A loop methionine, lying against two helices of the starting binder, marked the site examined on probable N-acetyl-alpha-D-glucosaminyl L-malate deacetylase 2 from Bacillus cereus. Variants of this 79-residue minibinder were each compared with the parent sequence, meaning the best design at that point. All complexes were models, and all binding outcomes were predicted from them rather than measured.

Target sequence: MERHVLVVFPHPDDEAYAAGGTIRLLTDQGVPVTYACGTLGQMGRNMGKNVFANRETIPHIRKKELKDACEAMGIKDLRMLGFHDKTLEFEDVDFVADKIEAIIQEVNPSRIITFYPEHGVHPDHNAFGRAVVRAVSRMPKEERPVIHAVAITKNREAVLGEPDVVNNISEVFDHKLTALGAHRSQTEAMLEDTHAKIKNKDAATLKWLQLEQFWTYKWE

Starting binder sequence: QDVDPFDFEYWHALVHYDDDEAREIIREEVDEGDLPLSALSFIALLLAARAGEGAEMLEAIEDASDEEIKAKIREYLDR

A model of the two together, with the target as the first chain:
């Protein structure tokens, strides 16, 4: 049985999109999962069917949404790191790595799930991936947790090769959908379309909701 | 062609990044790419929802052609 998995993402909803099924499979097996979420997505927009949030209310709404998403995934240990959305790229990587390292020392994870550096598209995704790699690099090689990293750039496979970790999450995709739905301010409109495509058995949509993929980070 | 299902996360991240470079990348993908209707509708819906027009776009994509959806994407990117 895996000892402890640490999930590290900058924005509320990253975890549900990238790893919602993987997390639920782990928590269903009794694996402790800690989620370190960098921000409250403060610069995010209301992405619902209709406007129900604005710039002043969005952080409070997304905090509640994040807690509801964690419940759907079985995460009992949520760490909100207090960074502001769209500013992580400007933070000193060692400062962010210090916060991540403190959590690593506390929970002693066997695996970390995060964004692959330079393959996160969003600058905050890349910054957080870099910070995780920096924090783990401080450990002796034999003590390092495995890093399973999400790469979402268009050229991800041309650069990194095929993902070496592909999880079938079919048994828990309803939990993934619930976790995505908890982020209502970000997913409401998109998920209505997604549910219609599921009913119509759209192959790409079903495959997207049945698989989660990662690259094992390789040390140089 | 079939969509790589993990390209949905790429487009999602671009829309959320929401700067001039990300918008231009989306425009180029739509103009130059051979994206299937499912990808076009996903992109359009995210952009419309961001603009507060998610409900309208949900109705519009039910019967829209590829070119109608592309035109909507271009309109949202120009705002």
């Amino acid at each position: 049985m895996e000892r402890h998995v640490l999930v590290v993402f900058p924005h509320p909803d990253d975890e549900a999109y990238a790893a919602g099924g993987t997390i639920r499979l782990l928590t269903d097996q009794g694996v402790p999962v800690t989620y370190a979420c960098g921000t409250l997505g403060q610069m995010g927009r209301n992405m619902g069917k209709n406007v129900f949030a604005n710039r002043e209310t969005i952080p409070h709404i997304r905090k509640k949404e994040l807690k509801d998403a964690c419940e759907a995934m079985g995460i009992k240990d949520l760490r909100m790191l207090g960074f502001h959305d769209k500013t992580l790229e400007f933070e000193d990587v060692d400062f962010v790595a210090d916060k991540i390292e403190a959590i690593i020392q506390e929970v002693n994870p066997s695996r970390i799930i995060t964004f692959y550096p330079e393959h996160g598209v969003h600058p905050d995704h890349n910054a957080f991936g870099r910070a995780v790699v920096r924090a783990v690099s401080r450990m002796p090689k034999e003590e390092r947790p495995v890093i399973h990293a999400v790469a979402i750039t268009k050229n991800r496979e041309a650069v990194l090769g095929e993902p070496d970790v592909v999880n079938n999450i079919s048994e828990v995709f309803d939990h993934k959908l619930t976790a995505l739905g908890a982020h209502r301010s970000q997913t409401e409109a998109m998920l209505e379309d997604t549910h219609a495509k599921i009913k119509n058995k759209d192959a790409a949509t079903l495959k997207w909701l049945q698989l989660e993929q990662f690259w094992t980070y390789k040390w140089e | 062609q079939d969509v790589d299902p993990f390209d949905f996360e790429y487009w999602h991240a671009l829309v959320h990044y929401d700067d001039d470079e990300a918008r231009e990348i989306i425009r180029e993908e739509v103009d130059e790419g051979d994206l299937p209707l499912s990808a076009l509708s996903f992109i359009a819906l995210l952009l419309a929802a961001r603009a507060g027009e998610g409900a309208e776009m949900l109705e519009a994509i039910e019967d829209a052609s590829d070119e109608e959806i592309k035109a909507k994407i271009r309109e949202y990117l120009d705002r």

## Trial 1: F8L, H12V, G54Y, L58W

Before these replacements, binder F8 touched target W208, H12 hydrogen-bonded to target Y17, and G54 and L58 adjoined target K49. Carrying all four, the binder was predicted to be essentially unchanged in binding. Y54 hydrogen-bonded to target A189 and E192, but V12 lost its hydrogen bond and W58 retained only target D193, so gains and losses may have cancelled.

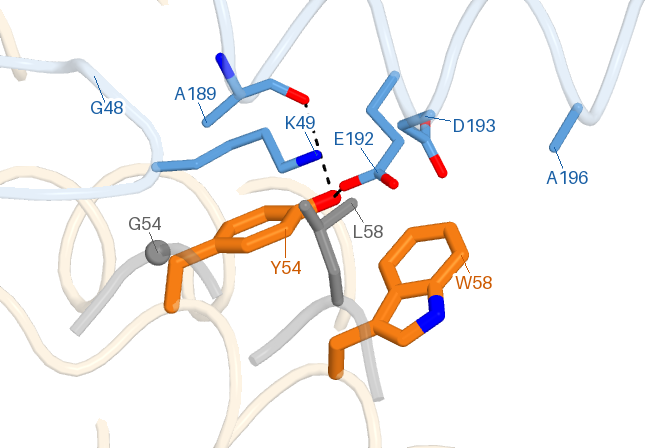
G54Y and L58W near target K49, A189, E192 and D193, with old side chains gray, new ones orange and target residues blue. Each close-up shows one of several predicted models, with close polar atoms joined by dashes; the discussion ignores those that don't recur across predictions.

## Trial 2: H16D

Binder H16 rested against target M47. In the H16D variant, the modeled interaction was preserved. The aspartate lost that contact and sat near the like-charged target D13, suggesting that the histidine had contributed little.

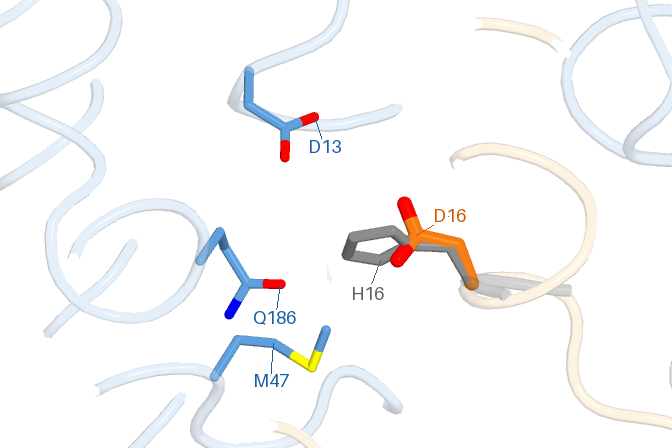
H16D with target D13, M47 and Q186.

## Trial 3: F8M

Binder F8 leaned on target W208. The F8M form was predicted to grip the target about as tightly. Methionine kept the contact, as leucine had, so a nonpolar side chain without a ring appeared sufficient.

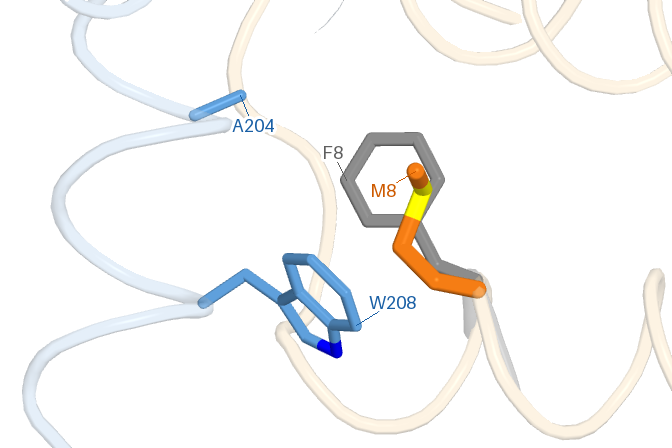
F8M beside target A204 and W208.

## Trial 4: F6G, E9M, P36S, G54A

Binder F6 contacted target L211 and Q213, E9 met target I152 and W208, G54 bonded to the target K49 backbone, and P36 had no stable partner. With these replacements, predicted binding was much like that of the parent sequence. M9 reached target Y17, A18, F115 and I152, possibly offsetting the scant contact made by G6 and A54.

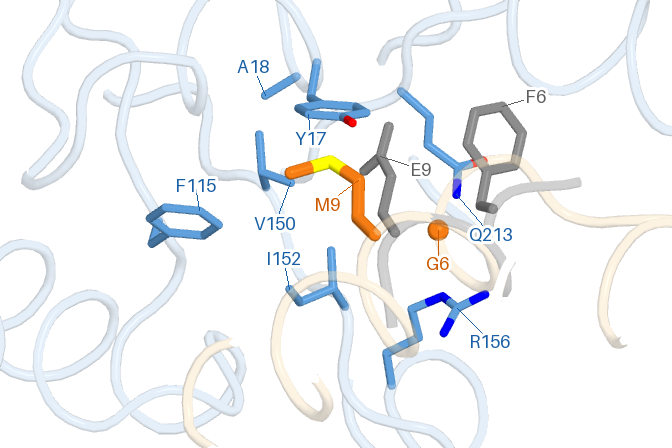
E9M and F6G among target Y17, A18, F115, I152 and Q213.

## Trial 5: R50A

Binder R50 lay against target R45 and M47. In the R50A variant, the computed interaction was maintained. Alanine touched both residues, implying that the long, charged side chain was dispensable.

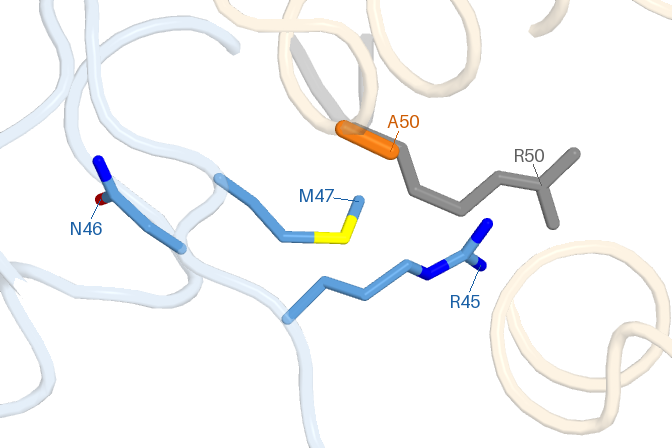
R50A with target R45, N46 and M47.

## Trial 6: L45K

Binder L45, in the third helix, touched target A189 and D193. The L45K form was expected to hold the target about as tightly. Lysine formed a salt bridge with D193, perhaps balanced by its proximity to positive target K197 and the loss of other contacts with target M47.

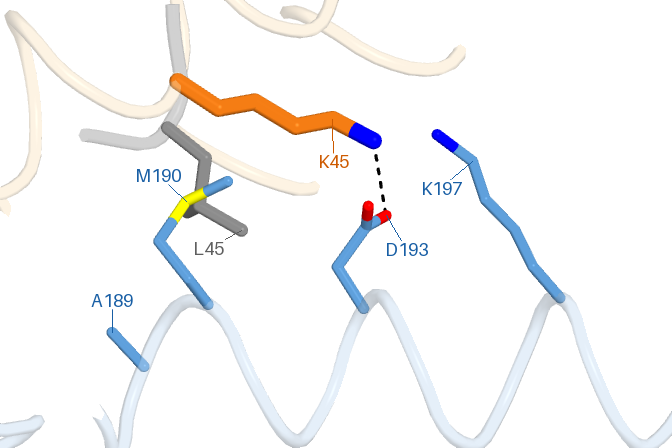
L45K near target M190, D193 and K197.

## Trial 7: F6Y, H16K, L45I, G54A

Binder F6, H16, L45 and G54 adjoined target Q213, M47, D193 and K49, respectively. Carrying the four replacements, the binder was little changed in predicted binding. Y6 hydrogen-bonded to the target Q213 backbone, and K16 formed salt bridges with target D13 and D14. Hydrogen bonds lost at binder H12 and A55 may have offset these gains.

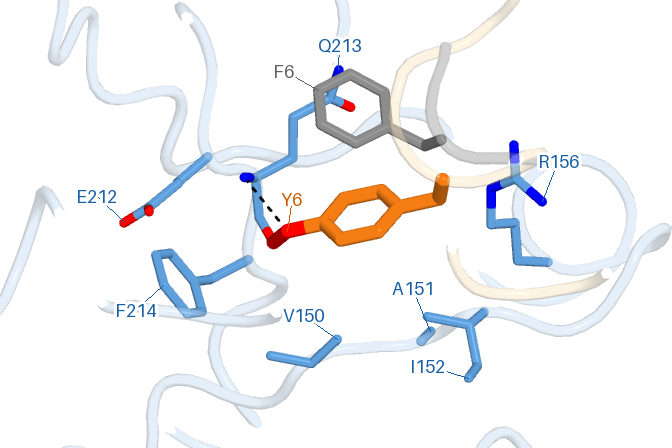
F6Y against target V150, I152, R156 and Q213.

## Trial 8: H16E, I25E, E29D, R50A

Binder H16 and R50 touched target M47, E29 paired with target K154, and I25 made no lasting contact. In this variant, the predicted interaction was strengthened, and it became the parent sequence.

E16 met target H122, although close to acidic target D13 and D14. D29 and A50 kept the earlier contacts, E25 found no stable partner, and binder S38 and F42 gained contact with target K197 and W208, respectively. The contacts did not clearly explain the improvement, and no single replacement could be credited; R50A alone had been neutral.

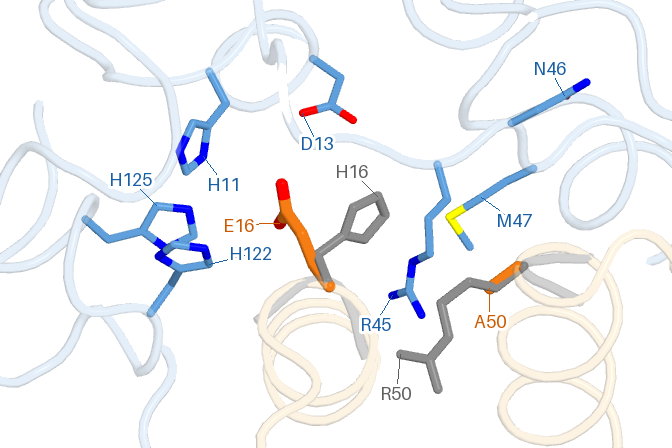
H16E and R50A with target D13, R45, M47 and H122.

## Trial 9: A13F

Binder A13, in the first helix, faced target V121. The A13F form was predicted to grip less tightly and was not kept. The ring contacted target F115, V121, H125 and I152, while binder E9 lost I152. Despite the added contacts, phenylalanine probably crowded a space suited to a small residue.

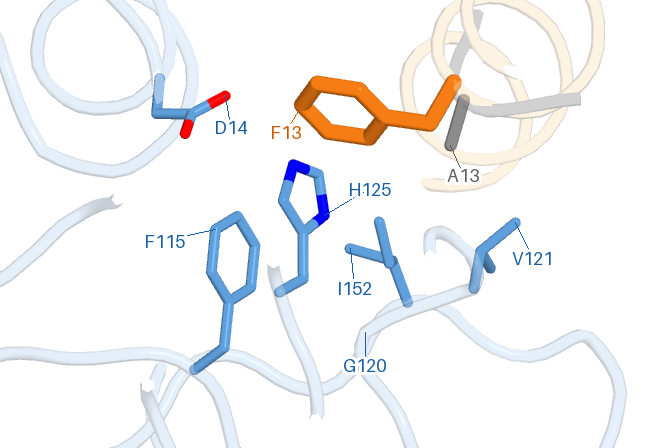
A13F among target F115, V121, H125 and I152.

## Trial 10: Y17Q

Binder Y17 lay against target H122 and P123 and made a backbone hydrogen bond with target K86. Carrying Y17Q, the binder was comparable to the parent sequence in modeled binding. Glutamine retained only P123, suggesting that the tyrosine's other contacts added little.

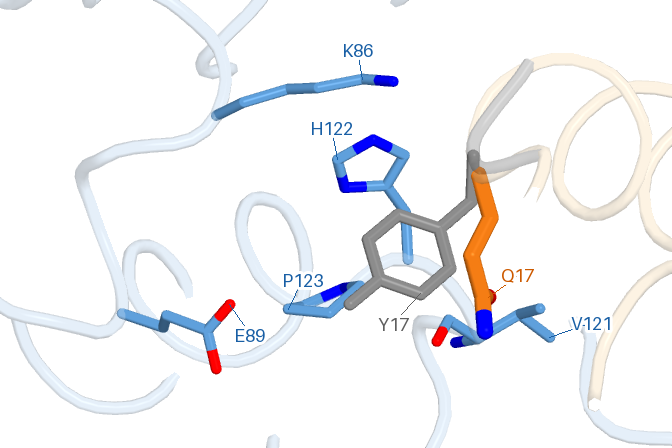
Binder Y17Q near target K86, H122 and P123.

## Trial 11: Y17M

The same binder tyrosine, beside target H122 and P123, was replaced by methionine. In the Y17M variant, the predicted interaction was slightly strengthened, and the replacement was carried forward. M17 touched target V121 as well as H122 and P123. A flexible, nonpolar chain may have fitted this loop a little better than tyrosine or polar glutamine.

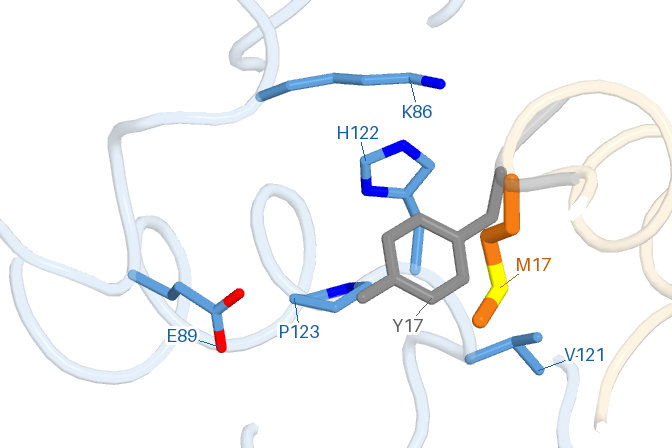
Binder Y17M near target V121, H122 and P123.

## Trial 12: F6L, E9D, A50W, A55W

Binder F6 now touched target I152 and Q213, while E9, A50 and A55 adjoined target Y17, M47 and K49, respectively. The form with all four replacements was computed to grip about as tightly. D9 hydrogen-bonded to target W208 and both tryptophans found additional partners, but binder V15 and D18 lost target R45, possibly cancelling any benefit.

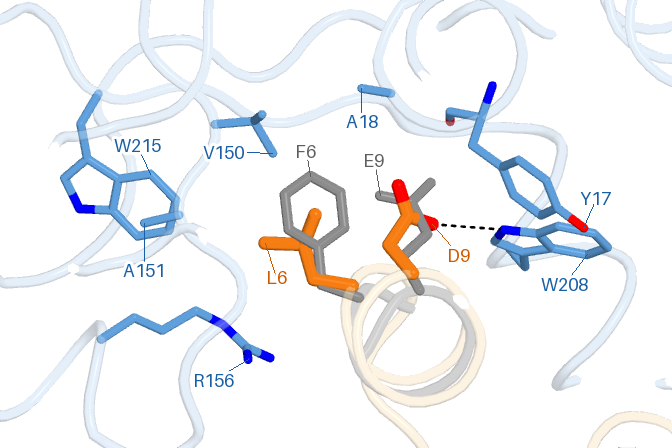
F6L and E9D with target Y17, R156, W208 and W215.

## Trial 13: D4W, E9A

Binder D4 formed a salt bridge with target R156, and E9 touched target Y17. With D4W and E9A, predicted binding was essentially unchanged. W4 had no persistent partner and A9 met target I152. Neither acid appeared essential, perhaps because D4 had also been near acidic target E157 and E9 had faced largely nonpolar surroundings.

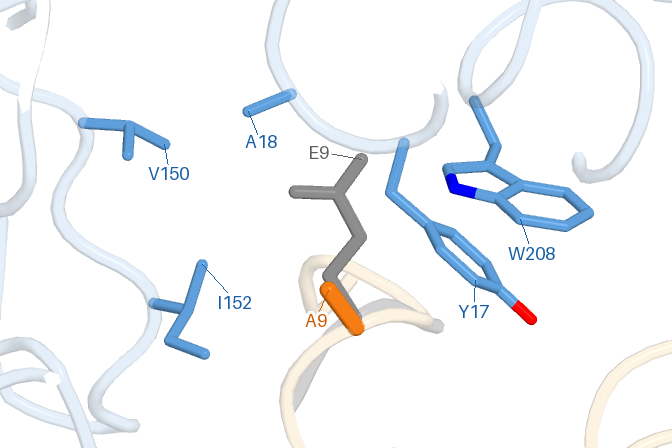
E9A among target Y17, A18, I152 and W208.

## Trial 14: L46M

Binder L46 contacted target M47 and M190. In the L46M variant, the modeled interaction was preserved. Methionine kept both partners, consistent with a nonpolar patch that accepted either side chain.

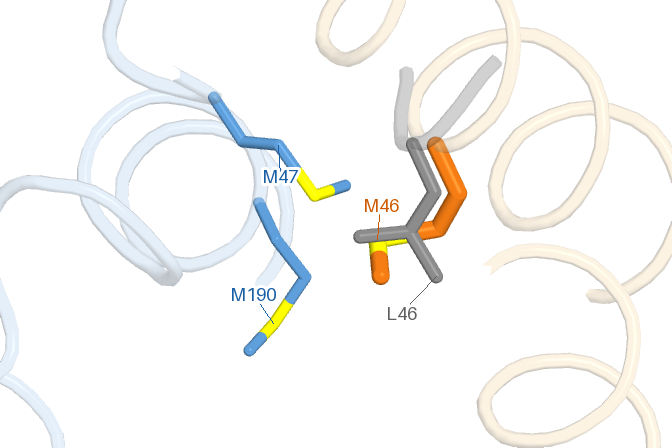
L46M with target M47 and M190.

## Trial 15: H12F, M17L

Binder H12 rested on target Y17, and M17 on target V121, H122 and P123. The doubly replaced form was predicted to hold the target about as tightly. F12 added target D13, while L17 lost V121, suggesting that this particular contact was not essential.

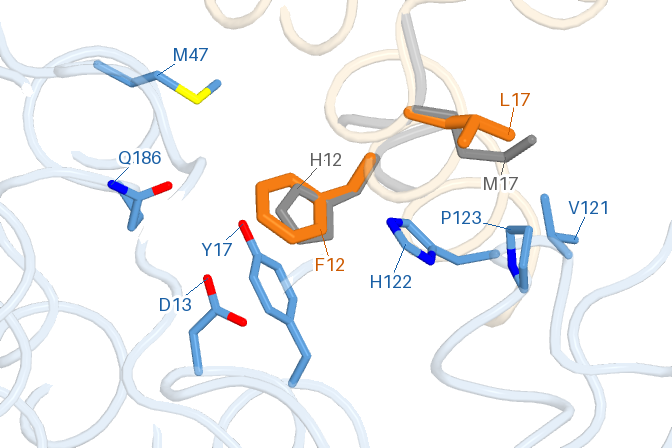
M17L and H12F near target D13, Y17, H122 and P123.

## Trial 16: F6N, E9I

Binder F6 lay on target I152 and Q213, and E9 on target Y17. Carrying F6N and E9I, the binder was improved in predicted binding and became the parent sequence.

N6 hydrogen-bonded to target Q213 and the backbone of target A151, while I9 nestled against target Y17, A18 and I152. The amide plausibly satisfied polar groups on the target strands, while isoleucine removed a charge from a nonpolar recess. Their contributions were not separated, and nonpolar residues at position 9 had brought no net gain in other combinations.

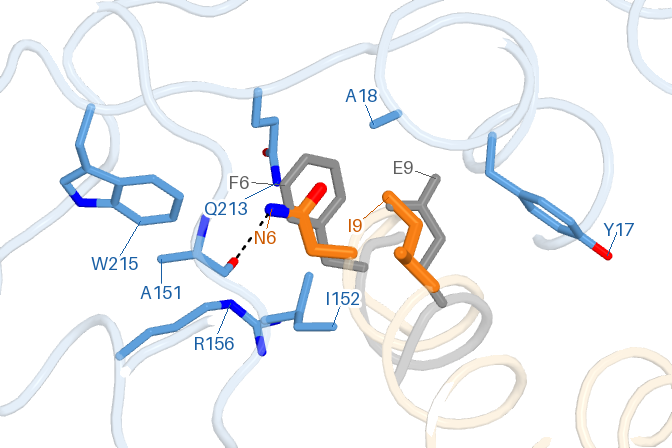
F6N and E9I with target Y17, A18, A151, I152 and Q213.

## Trial 17: N6Q

Binder N6 bridged target A151 and Q213. In the N6Q variant, the computed interaction was maintained. Glutamine kept both hydrogen bonds and also reached target R156 and W215, so the amide seemed to matter more than chain length.

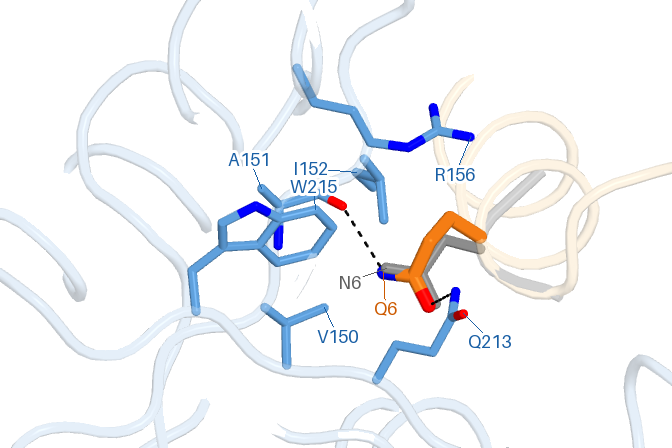
N6Q beside target A151, R156, Q213 and W215.

## Trial 18: N6S, I9W, V15G, A49V

Binder N6 bonded to target A151 and Q213, I9 occupied the recess by target A18, V15 made a backbone hydrogen bond with target R45, and A49 touched target M47. This form was predicted to grip far less tightly and was not kept.

The binder shifted on the target. S6 lost stable contact, G15 only grazed the surface, and binder D4 lost its salt bridge with target R156. W9 reached target F115 and may have overfilled the recess, although no replacement was tested alone.

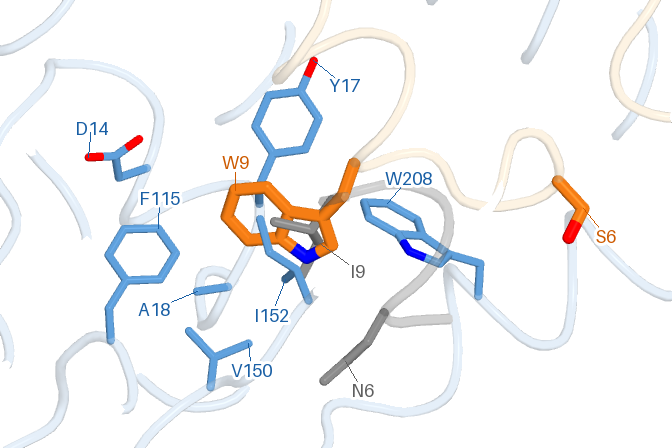
I9W and N6S with target Y17, A18, F115 and I152.

## Trial 19: Y10R, I26L, A50R, A55K

Binder Y10 touched target V121, I152 and K154, A50 and A55 adjoined target R45 and K49, respectively, and I26 had no regular partner. Carrying these replacements, the binder was about equal to the parent sequence in predicted binding. R10 and R50 approached positive target residues, but the replaced positions kept their contacts, which probably explained the tolerance.

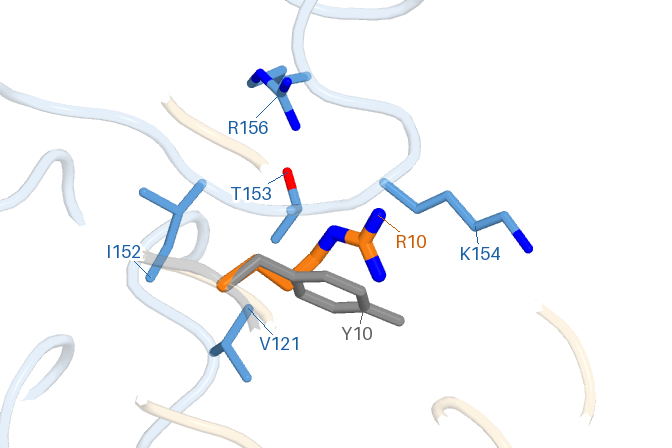
Y10R near target V121, I152, K154 and R156.

## Final design and target preferences

The best design came from trial 16 and carried F6N, E9I, H16E, Y17M, I25E, E29D and R50A. Its predicted binding was far better than that of the starting design, and its interface was modeled with confidence.

Final binder sequence: QDVDPNDFIYWHALVEMDDDEAREEIREDVDEGDLPLSALSFIALLLAAAAGEGAEMLEAIEDASDEEIKAKIREYLDR

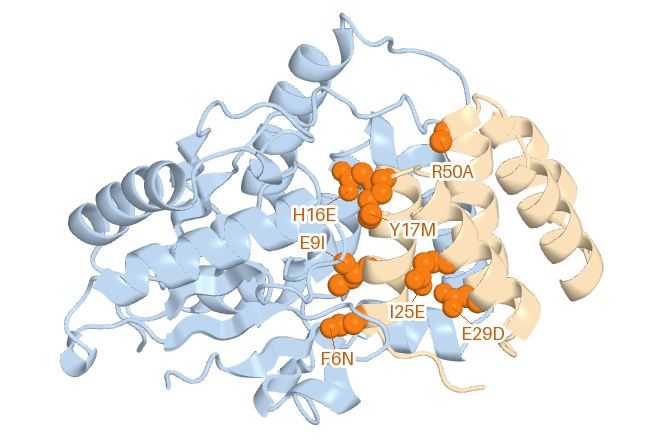
The final complex, with the target pale blue, the binder pale orange and side chains differing from the start as orange spheres.

The binder's first helix carried much of the interface. The predictions favored an amide at position 6, bonding to target A151 and Q213, together with a medium-sized nonpolar residue at 9, against target Y17, A18 and I152. They also favored a small residue at 13 and, slightly, methionine over tyrosine at 17. Acids at 16 and 25, aspartate at 29 and alanine at 50 were favored only as a group; in the final model, E25 and D29 both paired with target K154.

Nonpolar binder residues 8, 42, 45 and 46 covered target W208, M190 and M47, and similar side chains were interchangeable at 8 and 46. Additional salt bridges or large aromatic residues on the third and fourth helices brought no predicted gain in the variants tried. The predictions argued against a bulky ring at 13 and, most strongly, against the combination that placed tryptophan at 9 while removing the amide at 6.